The starting design was an 85-residue minibinder that lay against a TrmB family transcriptional regulator from Halococcus hamelinensis using two helices and a pair of strands. All structures here were computed, and every effect on binding is a prediction drawn from them, with nothing measured.

Target sequence: MLEFIDETEDELVYMTVDELLTDTHLDHLERAAERGVDIHLAGISEAVQERIRERIPGLTVFETLWDWEKVSAGSVLLTDEQTALVSVLLPESGTSNGTEETAIWGSGEHNSLVVVLRAIFT

Starting binder: HSDDEEEERRRILEEKLKAIYEALDNIEKDPDIYFYYRTKKGVWVERPIAAADGEEEAEIVKKAVEAAKELLRFLVPIFVKRYNQ

Structure prediction before any mutation:
């Protein structure tokens, strides 16, 4: 996730939930904004939106008040209209690791993930 | 007034939905989709979903793909609702 934010040159569309949007993610988003990346953030609560506007004033925040909070912890990222990532925290049953973070990603205009996310977000 | 615009928006929505569901059905078969996970040692592993190494990794990939598709399918009604507003 963080590497994809760092590599973004032009546009970043990021849909996530409050719990997944850590200070480390905000650091990377702030640096992307400083690089001139056009950032569109969605899925987060209004309280978190206000904090983010104070920290990264040029960032576009969509007021997405849908039932997204009821979904399993997950994030989607579309960078430069060419690279898509879908991240989900999988519950780890058993002995050790708690929640596992997994992701699938792809790149290119015909990539199946890119096709889905471009269709949704454009 | 703009009945033509409304018909065009509806046509575009139908094309988008068709593209979304066709792409969702193709995810497991797409050779250019990679999975990305953190090992127990904290090292990130990345390889094509079709190239999972061993049964344990194949099960992780299967779960990750199923969870990702479920998440993406959840987004579709949200998109449709917003698009029609």
């Amino acid at each position: 996730m963080l590497e994809f934010i760092d590599e973004t040159e032009d546009e970043l569309v990021y849909m996530t939930v409050d719990e997944l949007l850590t200070d480390t993610h905000l650091d990377h988003l702030e640096r992307a904004a400083e690089r001139g990346v056009d950032i569109h953030l969605a899925g987060i609560s209004e309280a978190v939106q206000e904090r983010i506007r104070e920290r990264i004033p040029g960032l576009t925040v969509f007021e997405t008040l849908w039932d997204w909070e009821k979904v399993s912890a997950g994030s989607v990222l579309l960078t430069d209209e060419q690279t898509a990532l879908v991240s989900v925290l999988l519950p780890e049953s058993g002995t050790s690791n708690g929640t596992e973070e997994t992701a699938i990603w792809g790149s290119g205009e015909h990539n199946s993930l890119v096709v889905v996310l471009r269709a949704i977000f454009t | 007034h703009s009945d033509d615009e409304e018909e065009e928006r509806r046509r575009i929505l139908e094309e988008k939905l068709k593209a979304i569901y066709e792409a969702l059905d193709n995810i497991e078969k797409d050779p250019d989709i990679y999975f990305y996970y953190r090992t127990k040692k904290g090292v990130w592993v990345e390889r094509p979903i079709a190239a999972a190494d061993g049964e344990e990794e194949a099960e992780i990939v299967k779960k990750a793909v199923e969870a990702a598709k479920e998440l993406l399918r959840f987004l579709v009604p949200i998109f449709v609702k917003r698009y029609n507003q």

The binder's first helix ran along the target's S112 to A119, and its first strand paired backbone to backbone with the target's A103 and W105. Its second helix covered a greasy patch including target W68, V86, V88 and I120. Each candidate carried several binder mutations and was compared with the incumbent, the best design up to then.

Candidate 1 combined L24->M, Y36->F and A68->M. On the target, L24 had touched V116, Y36 had paired with A103, and A68 had sat against V86 and I104. The score could hardly separate it from the incumbent. M24 and F36 kept the old contacts, and M68 also reached target V88, T102 and A103. Binder I27 and I33 lost packing, however, which may have cancelled any gain.

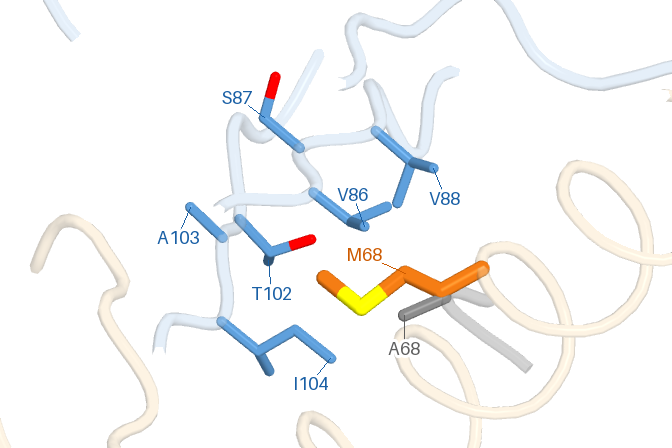
A68->M beside target V86, V88 and I104, with the old side chain gray, the new one orange and target residues blue. Here and below, any dashes link polar atoms that lie close in one sampled model; the text follows the consensus of the predictions, so the two can differ.

Candidate 2 carried K16->W, I78->L and R82->Q. K16 had hydrogen bonded to the target backbone at A119 and T122, while I78 grazed target W68 and R82 grazed F62 and T64. By the model, it was less likely to bind. W16 kept only the A119 bond, and L78 had no lasting contact. Lysine's flexible, charged tip probably suits the exposed backbone at the end of that target helix better than a rigid ring.

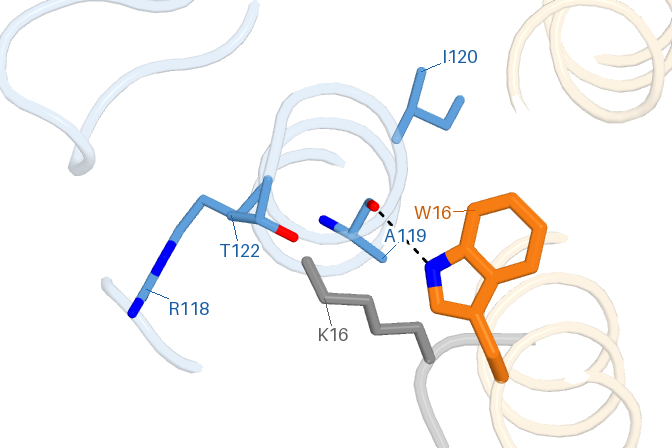
K16->W near target A119 and T122.

In candidate 3, K63->M, L71->Y and L72->W changed the second helix, where K63 had brushed target L90, L71 had touched W68 and G74, and L72 had touched V86 and V116. It scored about level with the incumbent. Both rings reached target V76, and M63 settled on L90, but binder A64 and A67 lost their contacts. The patch seemed to accept extra bulk without rewarding it.

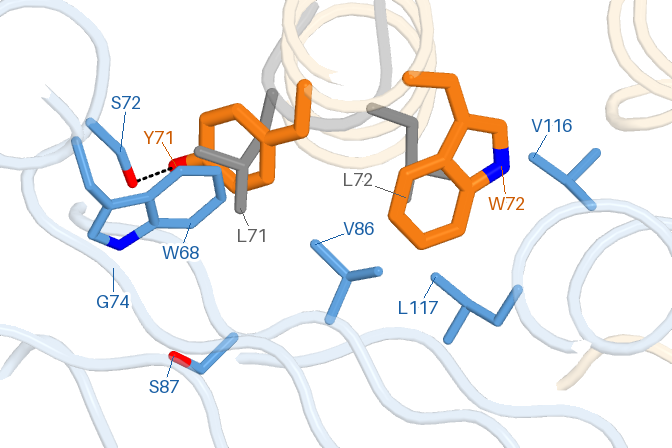
L71->Y and L72->W among target W68, V86, V116 and L117.

Candidate 4 tried D32->L and Y36->I, at residues whose backbones bonded to target N111 and A103, respectively. The model found it about as likely to bind. Both bonds survived, as main-chain bonds often do when side chains change, and I36 moved its packing from target A103 to W105.

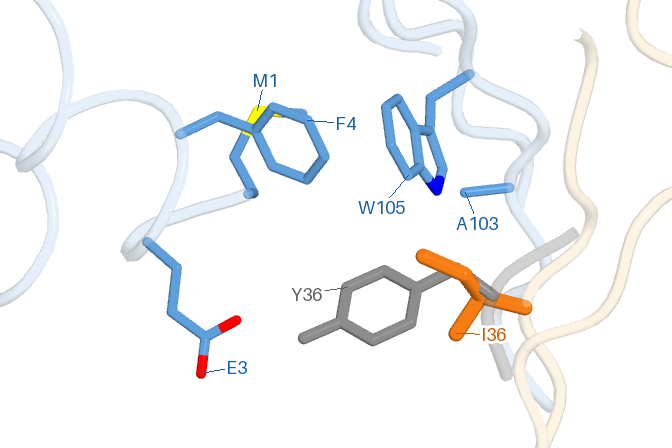
Y36->I beside target A103 and W105.

Candidate 5 brought Y34->H, E70->K and I78->D. Y34 had paired with and rested on target W105, E70 had no stable partner, and I78 had only skimmed target W68. This one was superior by the score and became the incumbent, with all three mutations carried forward. H34 kept tyrosine's contacts and K70 remained unengaged. D78 lay against target T64 and L65 and hydrogen bonded to the L65 backbone, and binder K81 now touched L65 too. Anchoring that loop is a plausible explanation, although no mutation was tested alone.

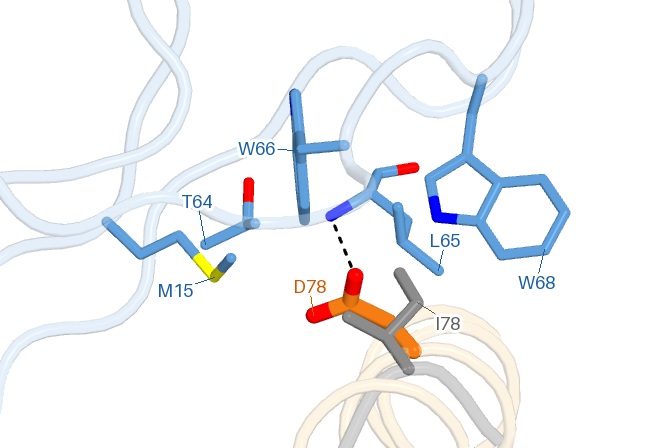
I78->D by target T64, L65 and W66.

Candidate 6 made I33->Y and K81->F, where I33 had nestled against target I104 and L113, and K81 against L65. It was far less likely to bind, by the model. F81 still touched L65, but Y33 left I104 and bonded to the target backbone at S112 and L113. Binder K16 and D30 lost their own backbone bonds, so the larger ring may have disturbed the seating of the first helix.

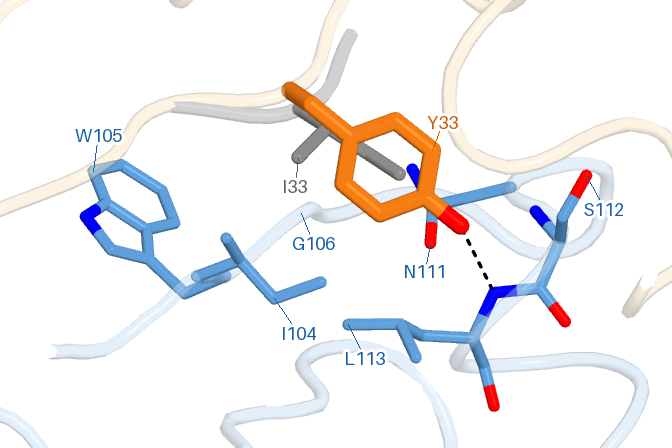
I33->Y near target I104, S112 and L113.

I27->R and F74->I made up candidate 7. I27 had leaned on target L113, while F74 had no persistent contact in this incumbent. The result was greatly inferior by the score. I74 found target W66 and V71, but R27 held nothing, the binder shifted, and K16 lost its backbone bonds. Replacing a leucine's nonpolar partner with a charge was a likely contributor.

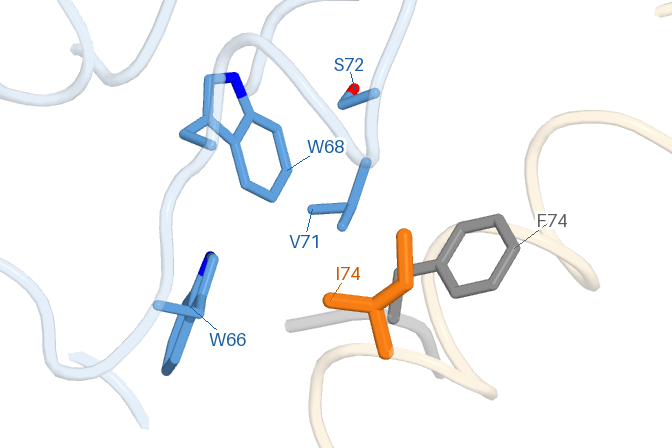
F74->I beside target W66 and V71.

Candidate 8 paired I33->L with H34->R, changing the residue on target I104 and L113 and its neighbor on W105. The model rated it less likely to bind. R34 preserved the strand pairing, whereas L33 traded I104 for W105, and binder I27 came off target L113. Isoleucine's particular shape may matter here, since even its isomer sat differently.

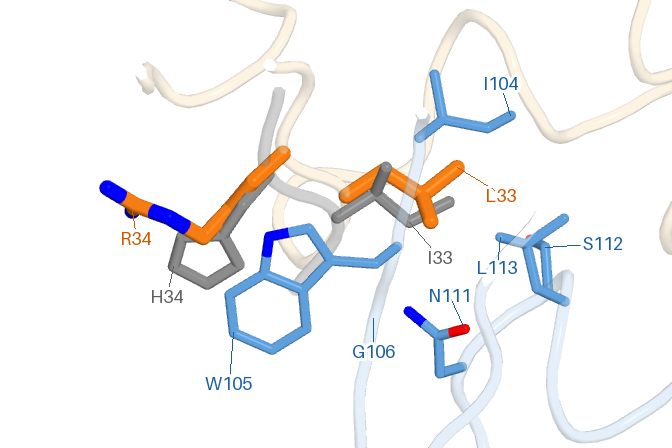
I33->L and H34->R around target I104, W105 and L113.

Candidate 9 introduced L24->R and L72->E. Both leucines had touched target V116, and L72 also touched V86. By the score, it was inferior. The binder moved, leaving R24 only grazing V116 and E72 only grazing target I120. Burying a charge against valines costs it its water and offers no partner in return, which probably explains the retreat.

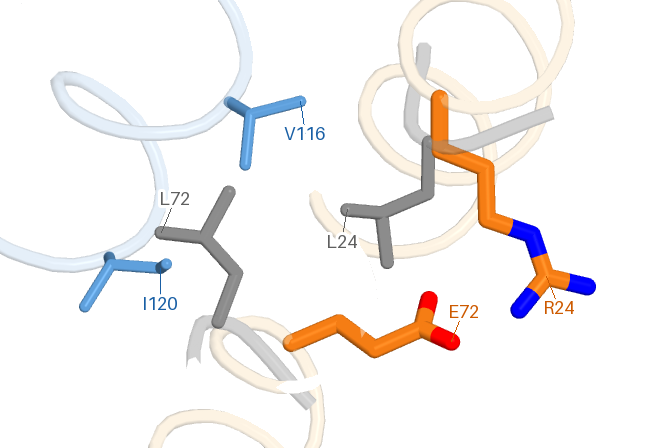
L72->E and L24->R near target V116 and I120, with the old binder overlaid on the new pose.

Candidate 10 had K16->S and A23->W. K16 had bonded to target A119 and T122, and A23 had fitted against S112 and V115. Binding became less likely, by the model. S16 made no lasting contact, presumably being too short. W23 reached target L113 and V116, but binder I20, L24 and I27 all lost packing, as though the ring had propped the helices apart.

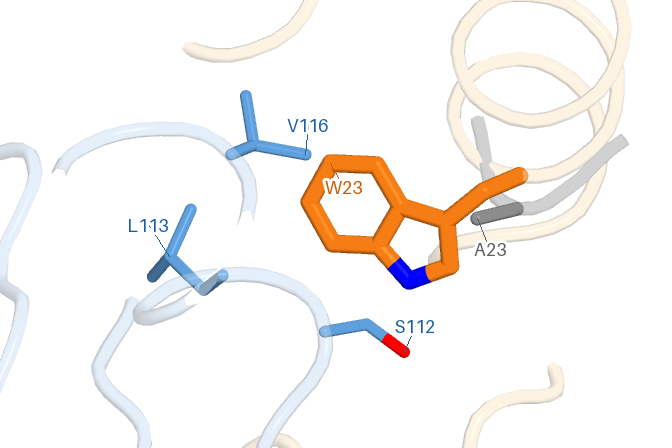
A23->W by target S112, L113 and V116, with the old binder overlaid on the new pose.

Candidate 11 combined Y36->F, A68->L and F79->Q, whose original residues met target A103, V86 and I104, and I120, respectively. It scored as far inferior. The binder repositioned, L68 exchanged target I104 for L113, and Q79 merely brushed W66. Candidate 1 had tolerated F36 and a larger residue at 68, so suspicion falls on leucine's branched shape or on losing the ring that covered I120.

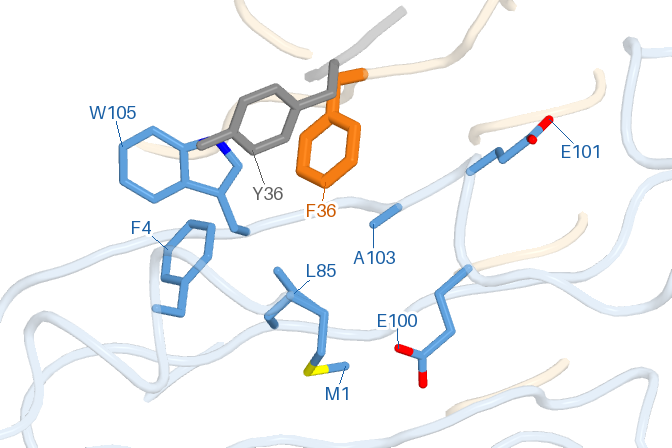
Y36->F among target L85, A103 and W105.

Candidate 12 tried F74->Y, D78->K and K81->T. F74 lacked a regular partner, D78 held target T64 and L65, and K81 touched L65. In the model, this version was less likely to bind. Y74 gained a bond to the target's D67 backbone, and both it and K78 touched W66, but neither K78 nor T81 held L65. Releasing that part of the loop apparently outweighed the additions.

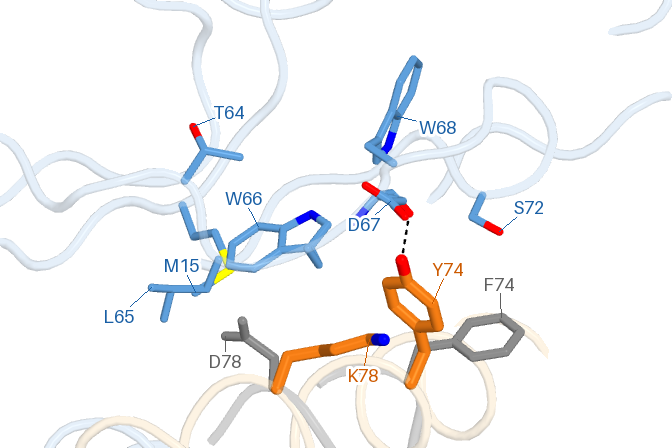
F74->Y and D78->K along target L65, W66 and D67.

In candidate 13, I20->Y replaced a residue on target A119 and I120, and L72->V one on V86 and V116. The pair proved inferior by the score. V72 retained both partners, Y20 swapped A119 for V116, and binder I27 and I33 lost target L113. Either the added bulk or the shorter side chain could have altered the fit.

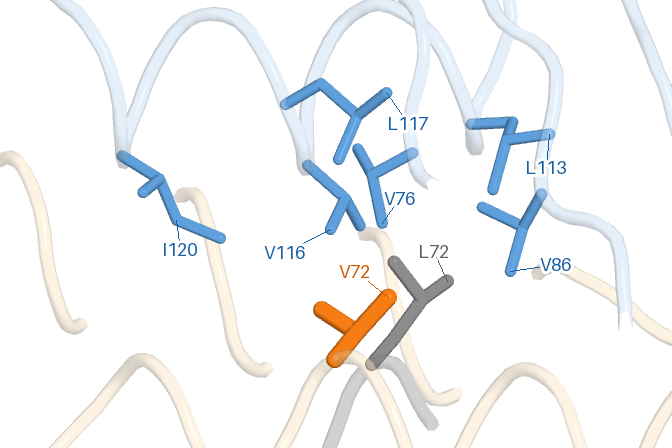
L72->V facing target V86 and V116.

Candidate 14 made D30->L and K81->I. D30 had hydrogen bonded to both the side chain and backbone of target S112, and K81 had rested on L65. It was less likely to bind, by the model. L30 still touched S112 without bonding to it, and I81 lost L65. Aspartate suits the start of a helix, where backbone NH groups lie exposed, so D30 was probably capping the target's helix.

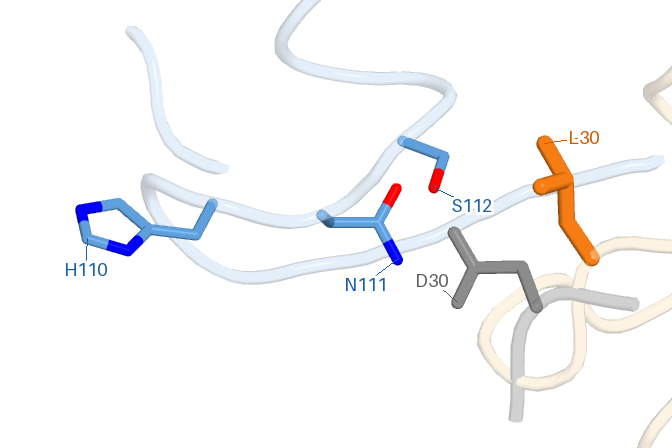
D30->L next to target N111 and S112.

Candidate 15 carried N26->H, D30->G and R82->K. Beside D30's bonds, N26 had lightly touched target S112, and R82 had brushed E63, T64, I120 and F121. The score placed it as markedly inferior. None of the replacements kept a stable contact, and binder I33 lost target I104 and L113. This again pointed to the aspartate cap, though the other mutations may have contributed.

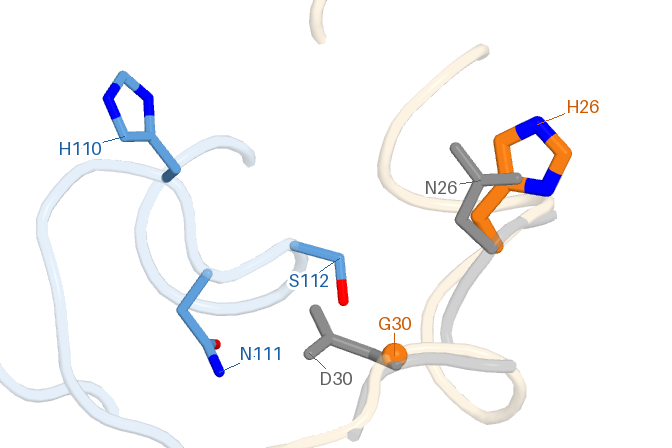
D30->G and N26->H near target N111 and S112.

Candidate 16 used N26->T and K81->R, at the residue skimming target S112 and the one lying on L65. Its modelled likelihood of binding was essentially unchanged. T26 gained a hydrogen bond to S112, while R81 only brushed target E63 through L65, so a small gain may have balanced a small loss.

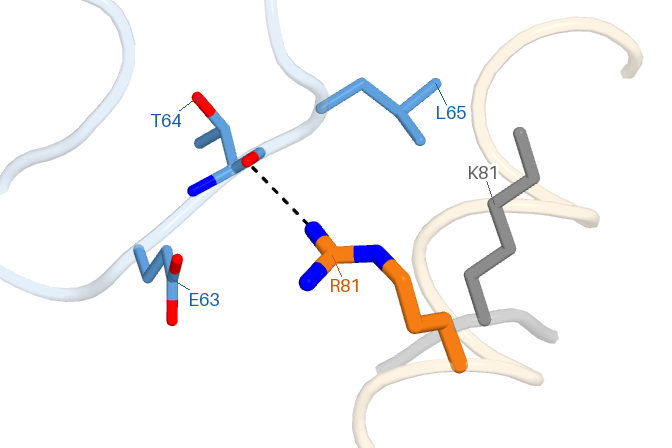
K81->R alongside target E63, T64 and L65.

Candidate 17 joined Y36->R to L71->I. Y36 had paired with target A103, and L71 in this incumbent touched W66, V76 and V88. By the model it was more likely to bind, and both mutations passed into the new incumbent. R36 kept the pairing and added a salt bridge to target E3, while I71 sat on W68 and V86. Candidates with F36 or I36 had brought no gain, which suggests that reaching the acid mattered, but I71 may share the credit.

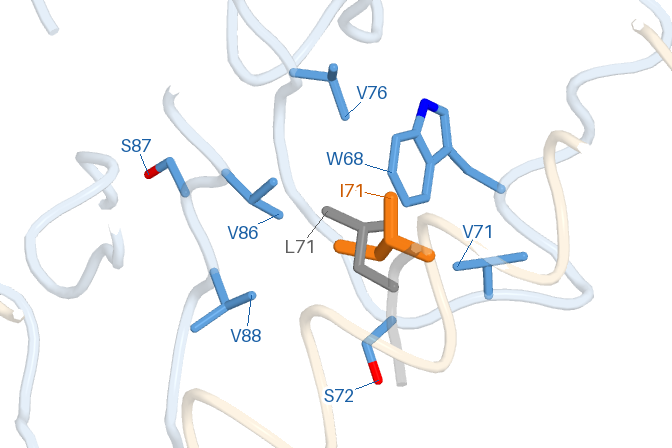
L71->I among target W68, V76, V86 and V88.

Candidate 18 tried H34->M and V65->A. H34 had lain on target W105, and V65 had just reached I104. It came out inferior by the score. M34 kept both pairing and packing, A65 lost its slight contact, and binder R38 left target E101. These small changes do not clearly explain the result.

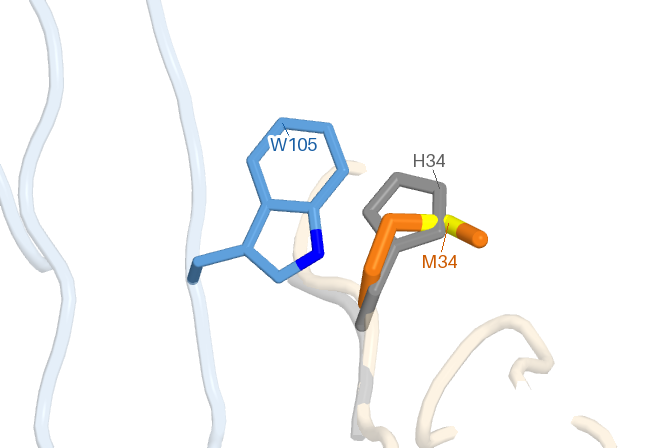
H34->M against target W105.

Candidate 19 combined L24->E, at the residue on target V116, with I49->A, at one that grazed I104. The model judged it less likely to bind. E24 hardly met V116, A49 touched nothing consistently, and binder I27 and I33 lost target L113. With methionine tolerated earlier and both charged versions in losing candidates, position 24 appears to need a nonpolar side chain.

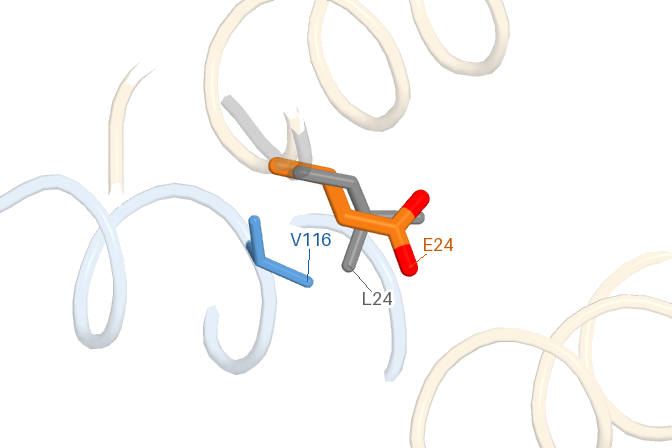
L24->E beside target V116.

The best design overall was candidate 17, carrying Y34->H, Y36->R, E70->K, L71->I and I78->D. It was superior to the start by the score, and its interface was predicted with confidence.

Final binder: HSDDEEEERRRILEEKLKAIYEALDNIEKDPDIHFRYRTKKGVWVERPIAAADGEEEAEIVKKAVEAAKKILRFLVPDFVKRYNQ

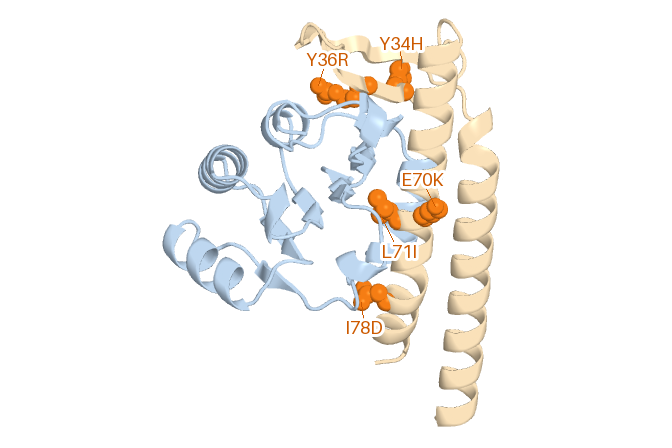
The final complex, with the target pale blue, the binder pale orange and side chains changed from the start as orange spheres.

For this target, the predictions favor a close-fitting nonpolar core with polar anchors around it. In the binder, that means I20, a small A23, L24, I27 and I33 against the target helix from S112 to I120, and A68, I71, L72, L75 and F79 over the patch containing target W68, V86 and I120. Binder positions 34 and 36 should keep their backbone pairing with target W105 and A103, preferably with a ring at 34 and arginine at 36 to reach target E3. The other favored anchors are binder K16 on the backbone of target A119 and T122, D30 on S112, and D78 on the L65 backbone.

The predictions argue against charges at binder 24, 27 or 72, large rings at 16, 20, 23 or 33, a polar residue at 79, and removal of either aspartate anchor. Because mutations always came in groups, each of these preferences remains an inference.